# Recognition of the YcgL protein HI_1446 by an antibody Fv

The site on the YcgL domain-containing protein HI_1446, from Pasteurellaceae, posed a problem of mixed chemistry. A short helix and its neighboring loops and strands placed nonpolar side chains beside charges and backbone polar groups. A binder had to cover the former while compensating the latter for any water it displaced.

Target sequence: MLCAIYKSKKKLGSYLYVANREDFSSVPSVLLEHFGKPELVMMFNLLGRKALHNVDCNEVLETIKRQGFYLQIAKQDDGLFNSLSEIK

Starting Fv: VH: QVQLVQSGAEVKKPGSSVKVSCKASGYTLEIYSISWVRQAPGQGLEYLGIIFPLFDDVNYNEKFKGRVTITADKSTSTAYMELSSLRSEDTAVYYCARTDVTFGRKYTESEVWGQGTMVTVSS VL: DVVMTQSPLSLPVTLGQPASISCRSSQSALFLPGHTMLYWFQQRPGQSPRRLIYEVSNRDSGVPDRFSGSGSGTDFTLKISRVEAEDVGVYYCMQRTKSPRTFGQGTKLEIK

Co-folded model of the target and the binder:
Amino acid sequence: MLCAIYKSKKKLGSYLYVANREDFSSVPSVLLEHFGKPELVMMFNLLGRKALHNVDCNEVLETIKRQGFYLQIAKQDDGLFNSLSEIK
Amino acid sequence: QVQLVQSGAEVKKPGSSVKVSCKASGYTLEIYSISWVRQAPGQGLEYLGIIFPLFDDVNYNEKFKGRVTITADKSTSTAYMELSSLRSEDTAVYYCARTDVTFGRKYTESEVWGQGTMVTVSS
Amino acid sequence: DVVMTQSPLSLPVTLGQPASISCRSSQSALFLPGHTMLYWFQQRPGQSPRRLIYEVSNRDSGVPDRFSGSGSGTDFTLKISRVEAEDVGVYYCMQRTKSPRTFGQGTKLEIK
């Protein structure tokens, strides 16, 4: 499964993962207002053999399946990442 | 059903500061933003700034030249807006507005406004 | 700053008749494909603002279906198909595509 990975110029060290390039329809506008305009970094195969630095590909895949996106926050905000993934 | 209750009206002298509180009550969520907007008598709406408490992120309207400070206390579900170096032109009703986000198969977003706080700046 | 220009500024309407409010932004309100950050608010006399429409055309929960929004790029419209007495108030458009958020001047809707 391919995903598109975007970086934030506004919030350095933050990344946004979506299932389809240029499809941000599942990303809440509150998060986009915080994140700023996404800039494409790469397409990545979550089911491939390559790993992402500091990111669990299985967690990314499951989160995208559940809510349509995955938000990776800079290291100081690691606890925040779990909150975004688990909020009902 | 989130409700926002703001602190009461204030009368201030030029050069002083005012701090308005905005407390959320009822059912609340962790992913939210609080924005601050003012309305001078008989005038339209003017944006002051926004805080995203979960991210410790605050953005200000630069027109206020660092006179505005927005903070939040998550433990009390209260946001604050402080405006310093007050001028007569700052006489307005100050509103907070909270936007909550719920995730799921599709996300939902809801927005609620406080009742407003009249701040009068007079010599 | 993005300047939001509303027209008309005063809108007297007969009960039961349609109303239309125009909003023009000085820059595109398109943030991303599928995200045009243009919003409409209603402020009834003596009350706080209330969001009616988010992202151009989506009604907030509890907003009657007689309210509709449309437009793209820099030109947007709020329509009320049949004005009711409770619709009296001031209507504002707002953009959040570029910081700071900015509002239009407001359109005062009155029953004539």

All structures and binding changes here were predicted by computation, and none was measured. Numbering is sequential along each chain. Binder residues carry VH or VL, and all others belong to the target. Each variant was made from, and compared with, the best design so far, called the baseline.

## 1. Leucine in place of VH Phe52

VH Phe52, in CDR-H2, lay against Val30 and His34 of the target helix. With leucine there, the Fv was predicted to bind better, and this variant became the baseline. Leucine kept both partners, while VH Leu54 gained Ile73 and VH Phe103 lost Leu31. The smaller side chain may have let the loop settle more comfortably.

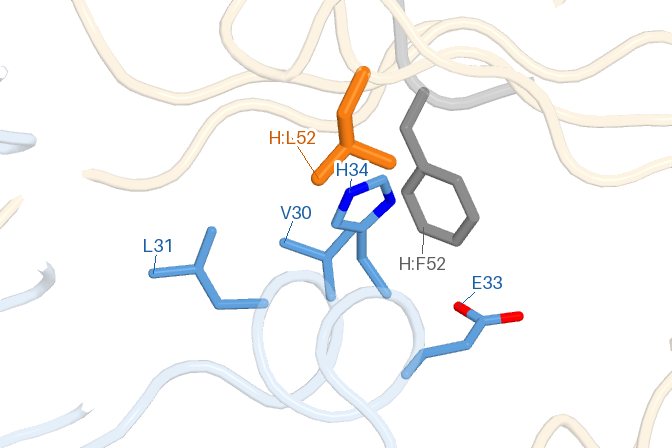
Leucine in place of VH Phe52 near Val30 and His34, with the old side chain gray, the new one orange and target residues blue. Each close-up shows one of several predicted models, with close polar atoms joined by dashes; only those that persist from model to model count as bonds in the text.

## 2. Alanine in place of VH Asp57

VH Asp57 formed a salt bridge with Lys11 and touched His34. Truncation to alanine was modeled, and it appeared to impair binding. Alanine only grazed His34, and VH Glu109 lost its hydrogen bonds to the target backbone. Removing a polar partner for Lys11 and His34 was the likely cost.

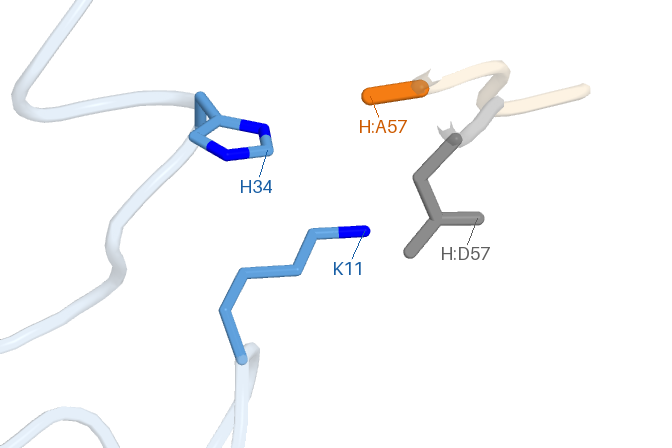
Alanine in place of VH Asp57, with Lys11 and His34.

## 3. Leucine in place of VL Met37, alanine in place of VL Arg96

VL Met37 touched Ser29, while VL Arg96 hydrogen-bonded to Ser29 and paired with Glu33. With both mutations engineered in, the target was predicted to find the Fv an essentially unchanged partner, and the baseline stood. Both new side chains made only glancing contact. The arginine's bonds seemed dispensable, perhaps because VL Arg101 also paired with Glu33.

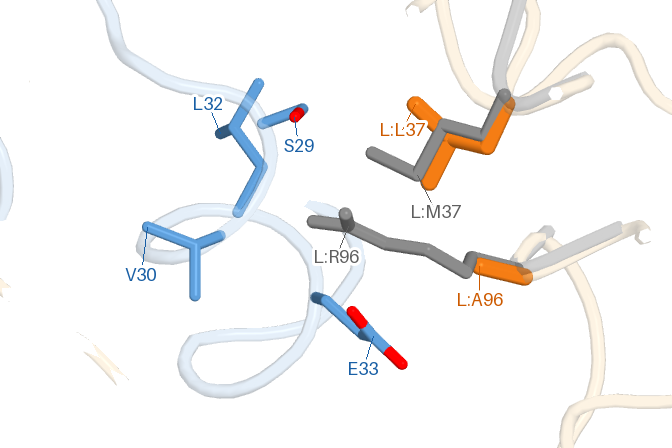
Leucine in place of VL Met37 and alanine in place of VL Arg96, near Ser29 and Glu33.

## 4. Tyrosine in place of VH Val101

VH Val101, in CDR-H3, rested on Pro28. Against the target, the tyrosine form was computed to perform worse than the baseline. The ring also reached Val30, but VH Glu109 lost its hydrogen bonds to the backbone of Ser29 and Val30. The added packing probably failed to repay that loss.

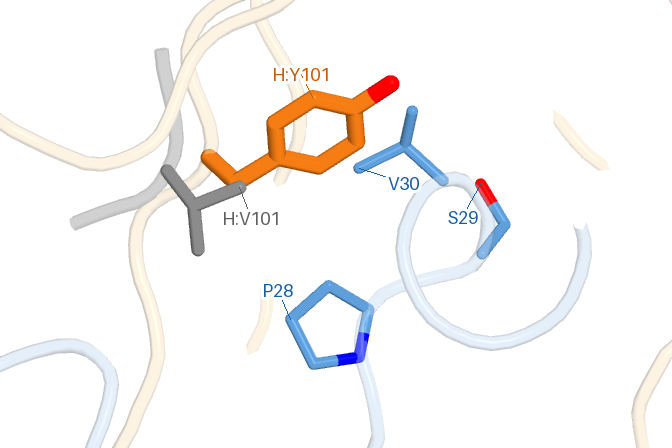
Tyrosine in place of VH Val101, with Pro28, Ser29 and Val30.

## 5. Aspartate in place of VH Tyr107, glutamate in place of VL Phe31

VH Tyr107 covered Ser26, Val27 and Pro28, and VL Phe31 covered the target's Leu32, Gly36 and Lys37. Modeling suggested that the pair of mutations greatly loosened binding. No reliable bound arrangement emerged. Carboxylates are costly to strip of water and probably made poor substitutes for rings, although neither mutation could be blamed separately.

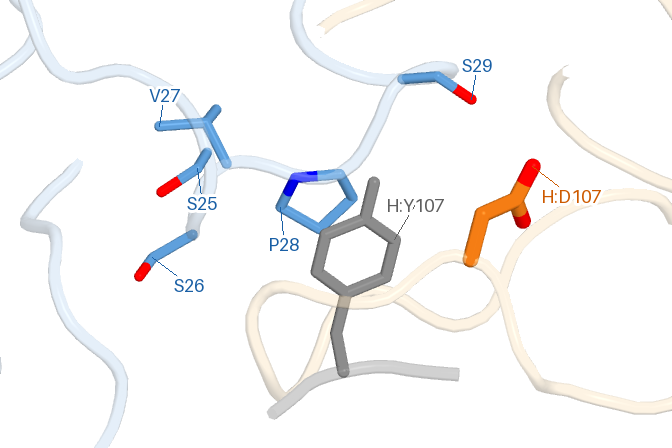
Aspartate in place of VH Tyr107, laid onto the baseline's pose beside Ser26, Val27 and Pro28.

## 6. Phenylalanine in place of VL Tyr39

VL Tyr39, in CDR-L1, hydrogen-bonded to Ser29. With its hydroxyl removed, the Fv was predicted to bind about equally well, and tyrosine was retained. Phenylalanine scarcely reached Ser29. The lost bond may have been worth little more than the bonds to water that it displaced.

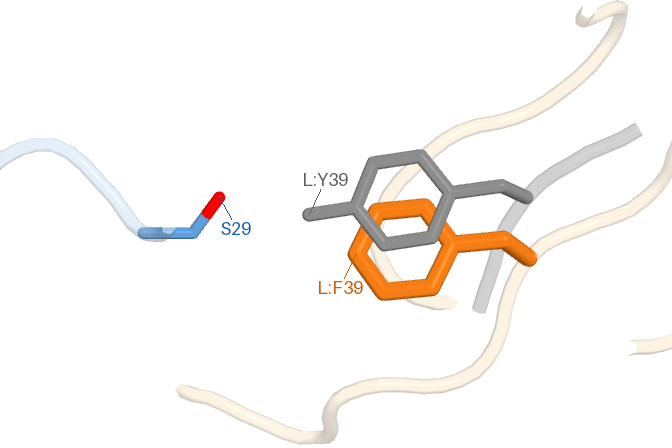
Phenylalanine in place of VL Tyr39, with Ser29.

## 7. Tyrosine in place of VL Met37

The flexible VL Met37 lay against Ser29. Tyrosine was modeled here, and it appeared to weaken binding. The ring kept the contact and VL Arg96 engaged Ser29 further, but VL His35 and VL Tyr39 lost their hold on that serine. A rigid ring may have crowded these neighbors.

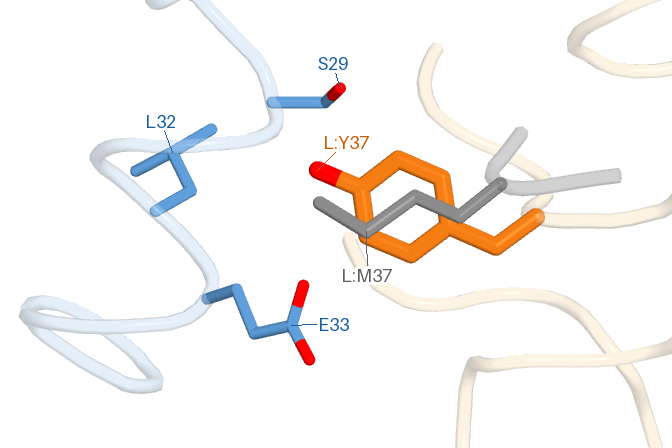
Tyrosine in place of VL Met37, near the target's Ser29, Leu32 and Glu33.

## 8. Phenylalanine in place of VH Val101

VH Val101 offered Pro28 a compact, branched surface. With phenylalanine engineered in, the target was predicted to find the Fv a looser partner. The ring touched Pro28 and Val30, the Fv shifted on the target, and VH Glu109 again lost its bonds to the backbone. The resemblance to tyrosine implicated ring bulk more than the hydroxyl.

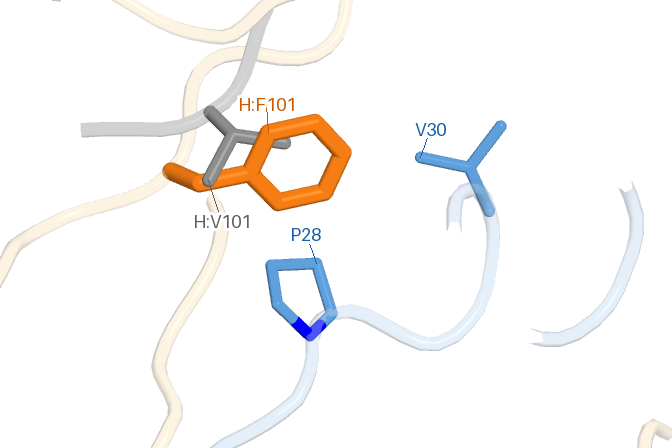
Phenylalanine in place of VH Val101, with Pro28 and Val30.

## 9. Leucine in place of VH Phe55, alanine in place of VL Arg96

VH Phe55 contacted Leu31, His34, Leu71 and Ile73, while VL Arg96 bonded to Ser29 and Glu33. Against the target, the double mutant was computed to outperform the baseline, and both mutations were carried forward.

Leucine lay against His34, Phe35 and Leu71, and its backbone hydrogen-bonded to Lys11. VH Asp57 and VH Asn59 gained polar contacts with Lys10, whereas the alanine hardly reached Glu33. A better-seated CDR-H2 was a plausible cause, apparently outweighing the loss of VH Glu109's bonds to the backbone, but neither mutation was tested alone.

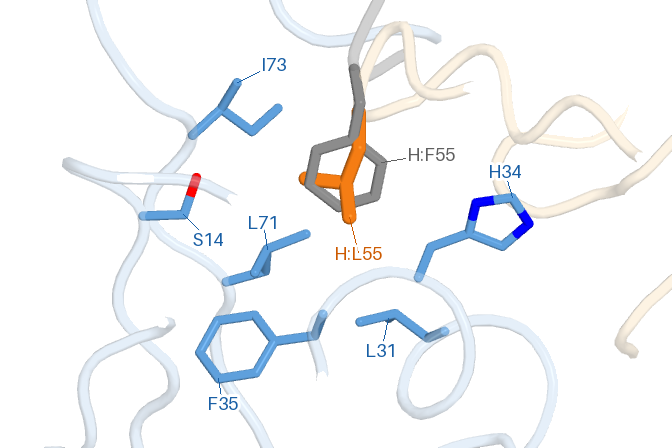
Leucine in place of VH Phe55, among Leu31, His34, Phe35, Leu71 and Ile73.

## 10. Serine in place of VH Thr28, lysine in place of VH Leu52

VH Thr28 had no persistent target contact, whereas VH Leu52 now sat against Leu31 and His34. Modeling suggested that the two mutations loosened binding severely. The complex could not be placed with confidence. Burial of a charge at VH position 52 was the likelier cause, though the pairing left this unproven.

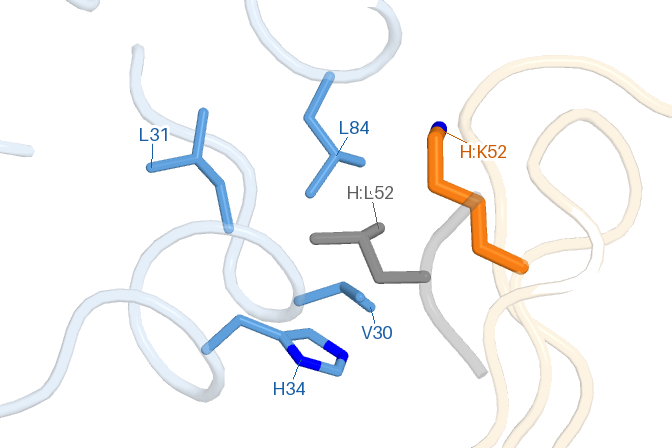
Lysine in place of VH Leu52, with Val30, Leu31 and His34.

## 11. Arginine in place of VH Ser33

VH Ser33, in CDR-H1, just brushed Val30. With arginine there, the Fv was predicted to bind far worse, and no dependable binding geometry was obtained. There was probably no room for a long, charged side chain beside the helix. A residue that makes little contact may still matter by being small.

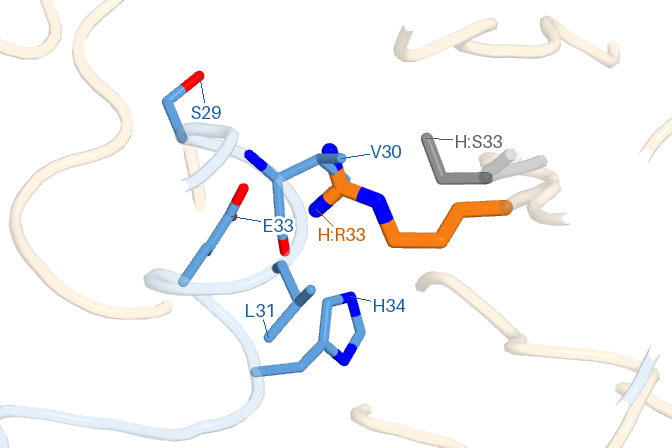
Arginine in place of VH Ser33, laid onto the baseline's pose near Val30 and His34.

## 12. Glutamine in place of VH Asn59

VH Asn59 hydrogen-bonded to Lys10 and touched His34. The longer amide was modeled, and it appeared to leave binding largely unaffected, so the baseline stood. Glutamine kept His34 but bonded to the backbone of Glu33, while VH Asp57 lost its salt bridge with Lys10. The gains and losses may have roughly canceled.

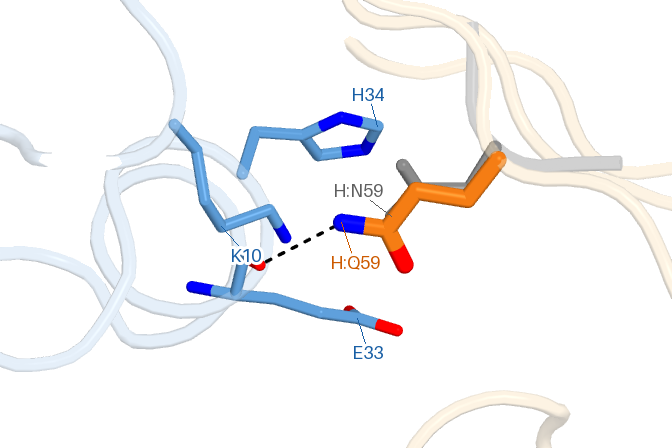
Glutamine in place of VH Asn59, with Lys10, Glu33 and His34.

## 13. Serine in place of VH Leu29

VH Leu29, in CDR-H1, made no lasting contact with the target. With serine engineered in, the target was predicted to find the Fv a tighter partner, and this variant became the baseline. Serine made no lasting contact either, and the contacts did not explain the gain. An indirect effect on loop shape was possible.

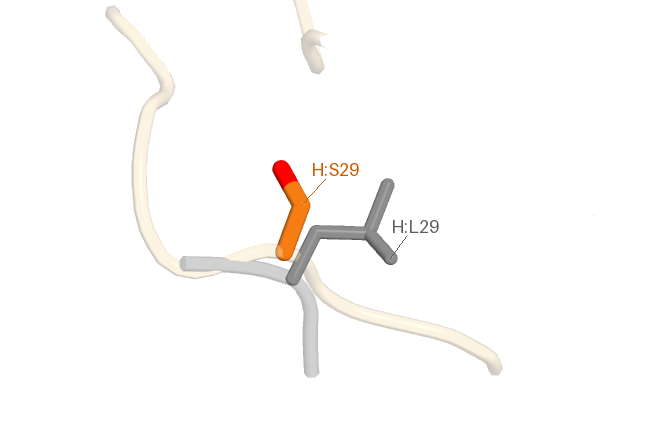
Serine in place of VH Leu29, with no target residue close enough to be drawn.

## 14. Leucine in place of VH Ser33, asparagine in place of VL Leu32

VH Ser33 lay at the edge of Val30, and VL Leu32 covered the target's Phe24, Leu32 and Pro38. Against the target, this form was computed to fare worse than the baseline. The new leucine reached Val30 and His34, but asparagine retained only Phe24. Uncovering the nonpolar patch, crowding the helix, or both could have been responsible.

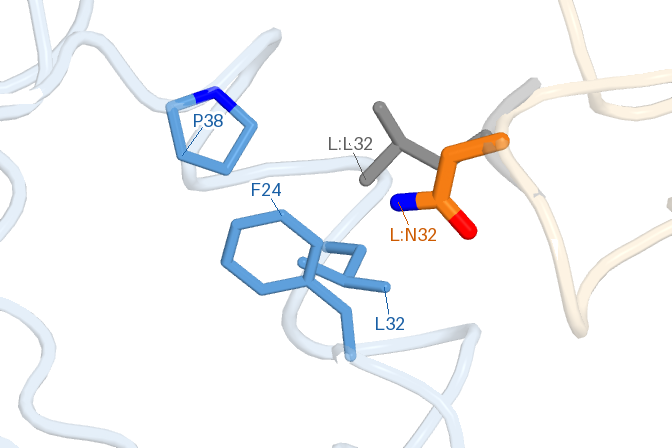
Asparagine in place of VL Leu32, with the target's Phe24, Leu32 and Pro38.

## 15. Threonine in place of VH Asp57

VH Asp57 now paired with Lys10, touched Lys11 and hydrogen-bonded to His34. The modeled complex suggested that threonine left binding about the same, and aspartate stayed. Threonine gave up the salt bridge but kept the other two interactions. Taken with alanine's result on an earlier baseline, this implied that short polar contacts mattered more than charge.

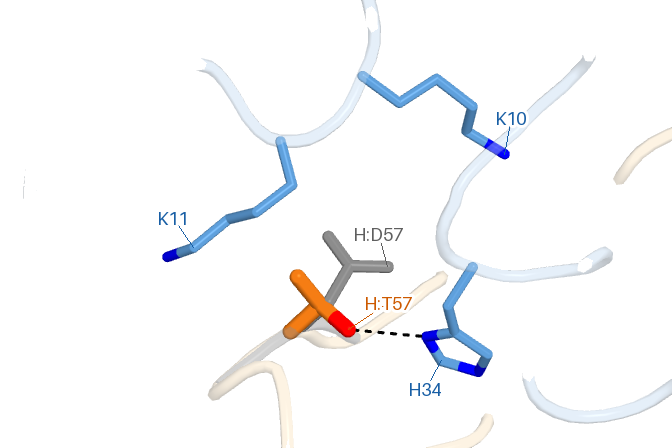
Threonine in place of VH Asp57, with Lys10, Lys11 and His34.

## 16. Leucine in place of both VH Tyr107 and VL Met37

VH Tyr107 spanned Ser26 to Pro28 and hydrogen-bonded to the backbone of the target's Ser29, a residue that VL Met37 also touched. With both leucines, the Fv was predicted to bind worse. VH Leu107 kept only Pro28, and VL Leu37 skimmed Ser29. Because the VL mutation had been tolerated in variant 3, albeit in another pairing, suspicion fell mainly on the lost tyrosine.

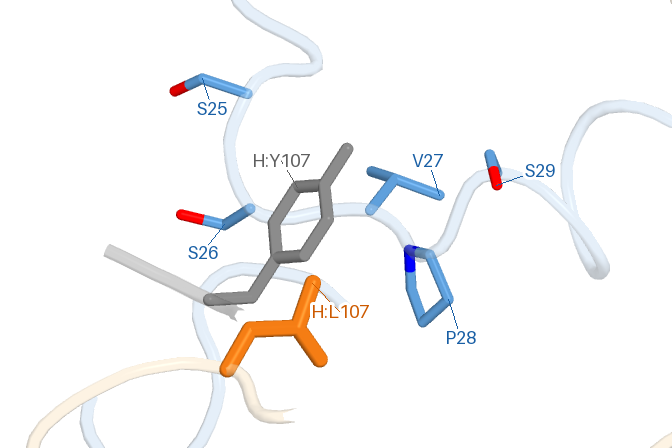
Leucine in place of VH Tyr107, beside the target's Ser26, Val27, Pro28 and Ser29.

## 17. Arginine in place of VH Thr99, methionine in place of VH Glu109

VH Thr99 touched Val30, and VH Glu109 hydrogen-bonded to the side chain and backbone of the target's Ser29. The two mutations were modeled together and appeared to impair binding greatly. Arginine found no stable target partner, and methionine merely lay against Val30. Lost hydrogen bonds and a poorly accommodated positive charge could each have contributed.

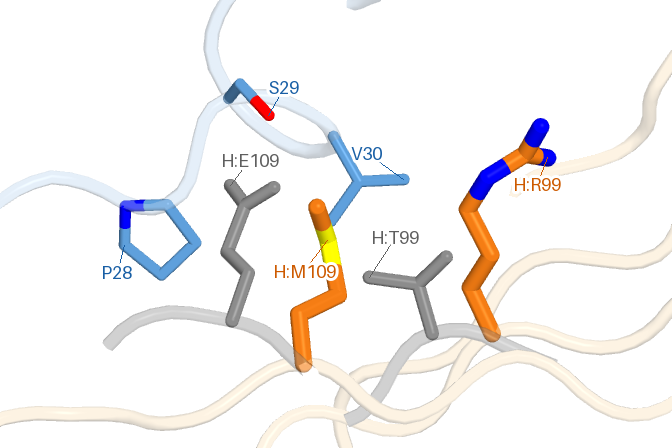
Arginine in place of VH Thr99 and methionine in place of VH Glu109, near the target's Pro28, Ser29 and Val30.

## 18. Lysine in place of VL Arg101

VL Arg101, in CDR-L3, formed a salt bridge with Glu33. With lysine engineered in, the target was predicted to find the Fv a far looser partner. The salt bridge survived, yet VH Leu52 and VH Leu55 lost Leu31, and VH Leu54 lost Leu71. Arginine's reach and planar head may have held the Fv in an orientation that charge alone could not maintain.

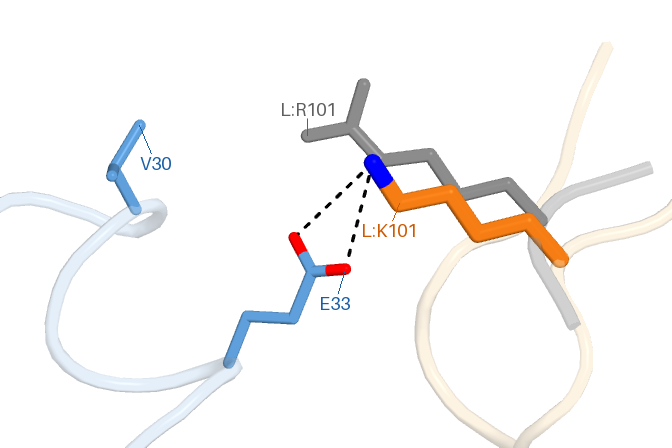
Lysine in place of VL Arg101, with Val30 and Glu33.

## What the predictions favored

Variant 13 was the best design and was predicted to bind far better than the start, with a confidently modeled interface. It carried serine in place of VH Leu29, leucine in place of both VH Phe52 and VH Phe55, and alanine in place of VL Arg96.

Final Fv: VH: QVQLVQSGAEVKKPGSSVKVSCKASGYTSEIYSISWVRQAPGQGLEYLGIILPLLDDVNYNEKFKGRVTITADKSTSTAYMELSSLRSEDTAVYYCARTDVTFGRKYTESEVWGQGTMVTVSS VL: DVVMTQSPLSLPVTLGQPASISCRSSQSALFLPGHTMLYWFQQRPGQSPRRLIYEVSNRDSGVPDRFSGSGSGTDFTLKISRVEAEDVGVYYCMQATKSPRTFGQGTKLEIK

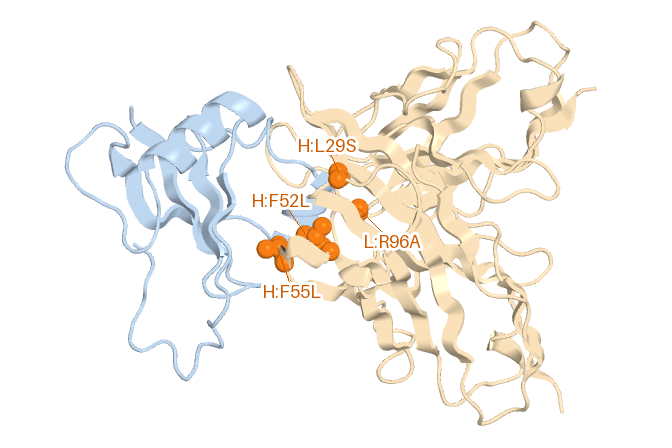
The whole final complex, with the target pale blue, the binder pale orange and side chains that differ from the start as orange spheres.

The predictions favored moderately sized nonpolar side chains against Leu31, His34 and Phe35: leucine at VH 52 and, on paired evidence, at VH 55. Around the target's Ser26 to Val30, they favored compact valine at VH 101, with tyrosine at VH 107, threonine at VH 99 and hydrogen-bonding glutamate at VH 109. Nonpolar VL Phe31 and VL Leu32 covered the patch around the target's Leu32. Support for these last five residues came only from double mutants.

Glu33 was best served by arginine at VL 101, whereas arginine at VL 96 appeared expendable. A short polar residue sufficed at VH 57, and serine was preferred to leucine at VH 29, away from the contact surface. The predictions argued against rings at VH 101, tyrosine at VL 37, arginine at VH 33, lysine at VL 101, and charges at positions that covered the target's nonpolar surface.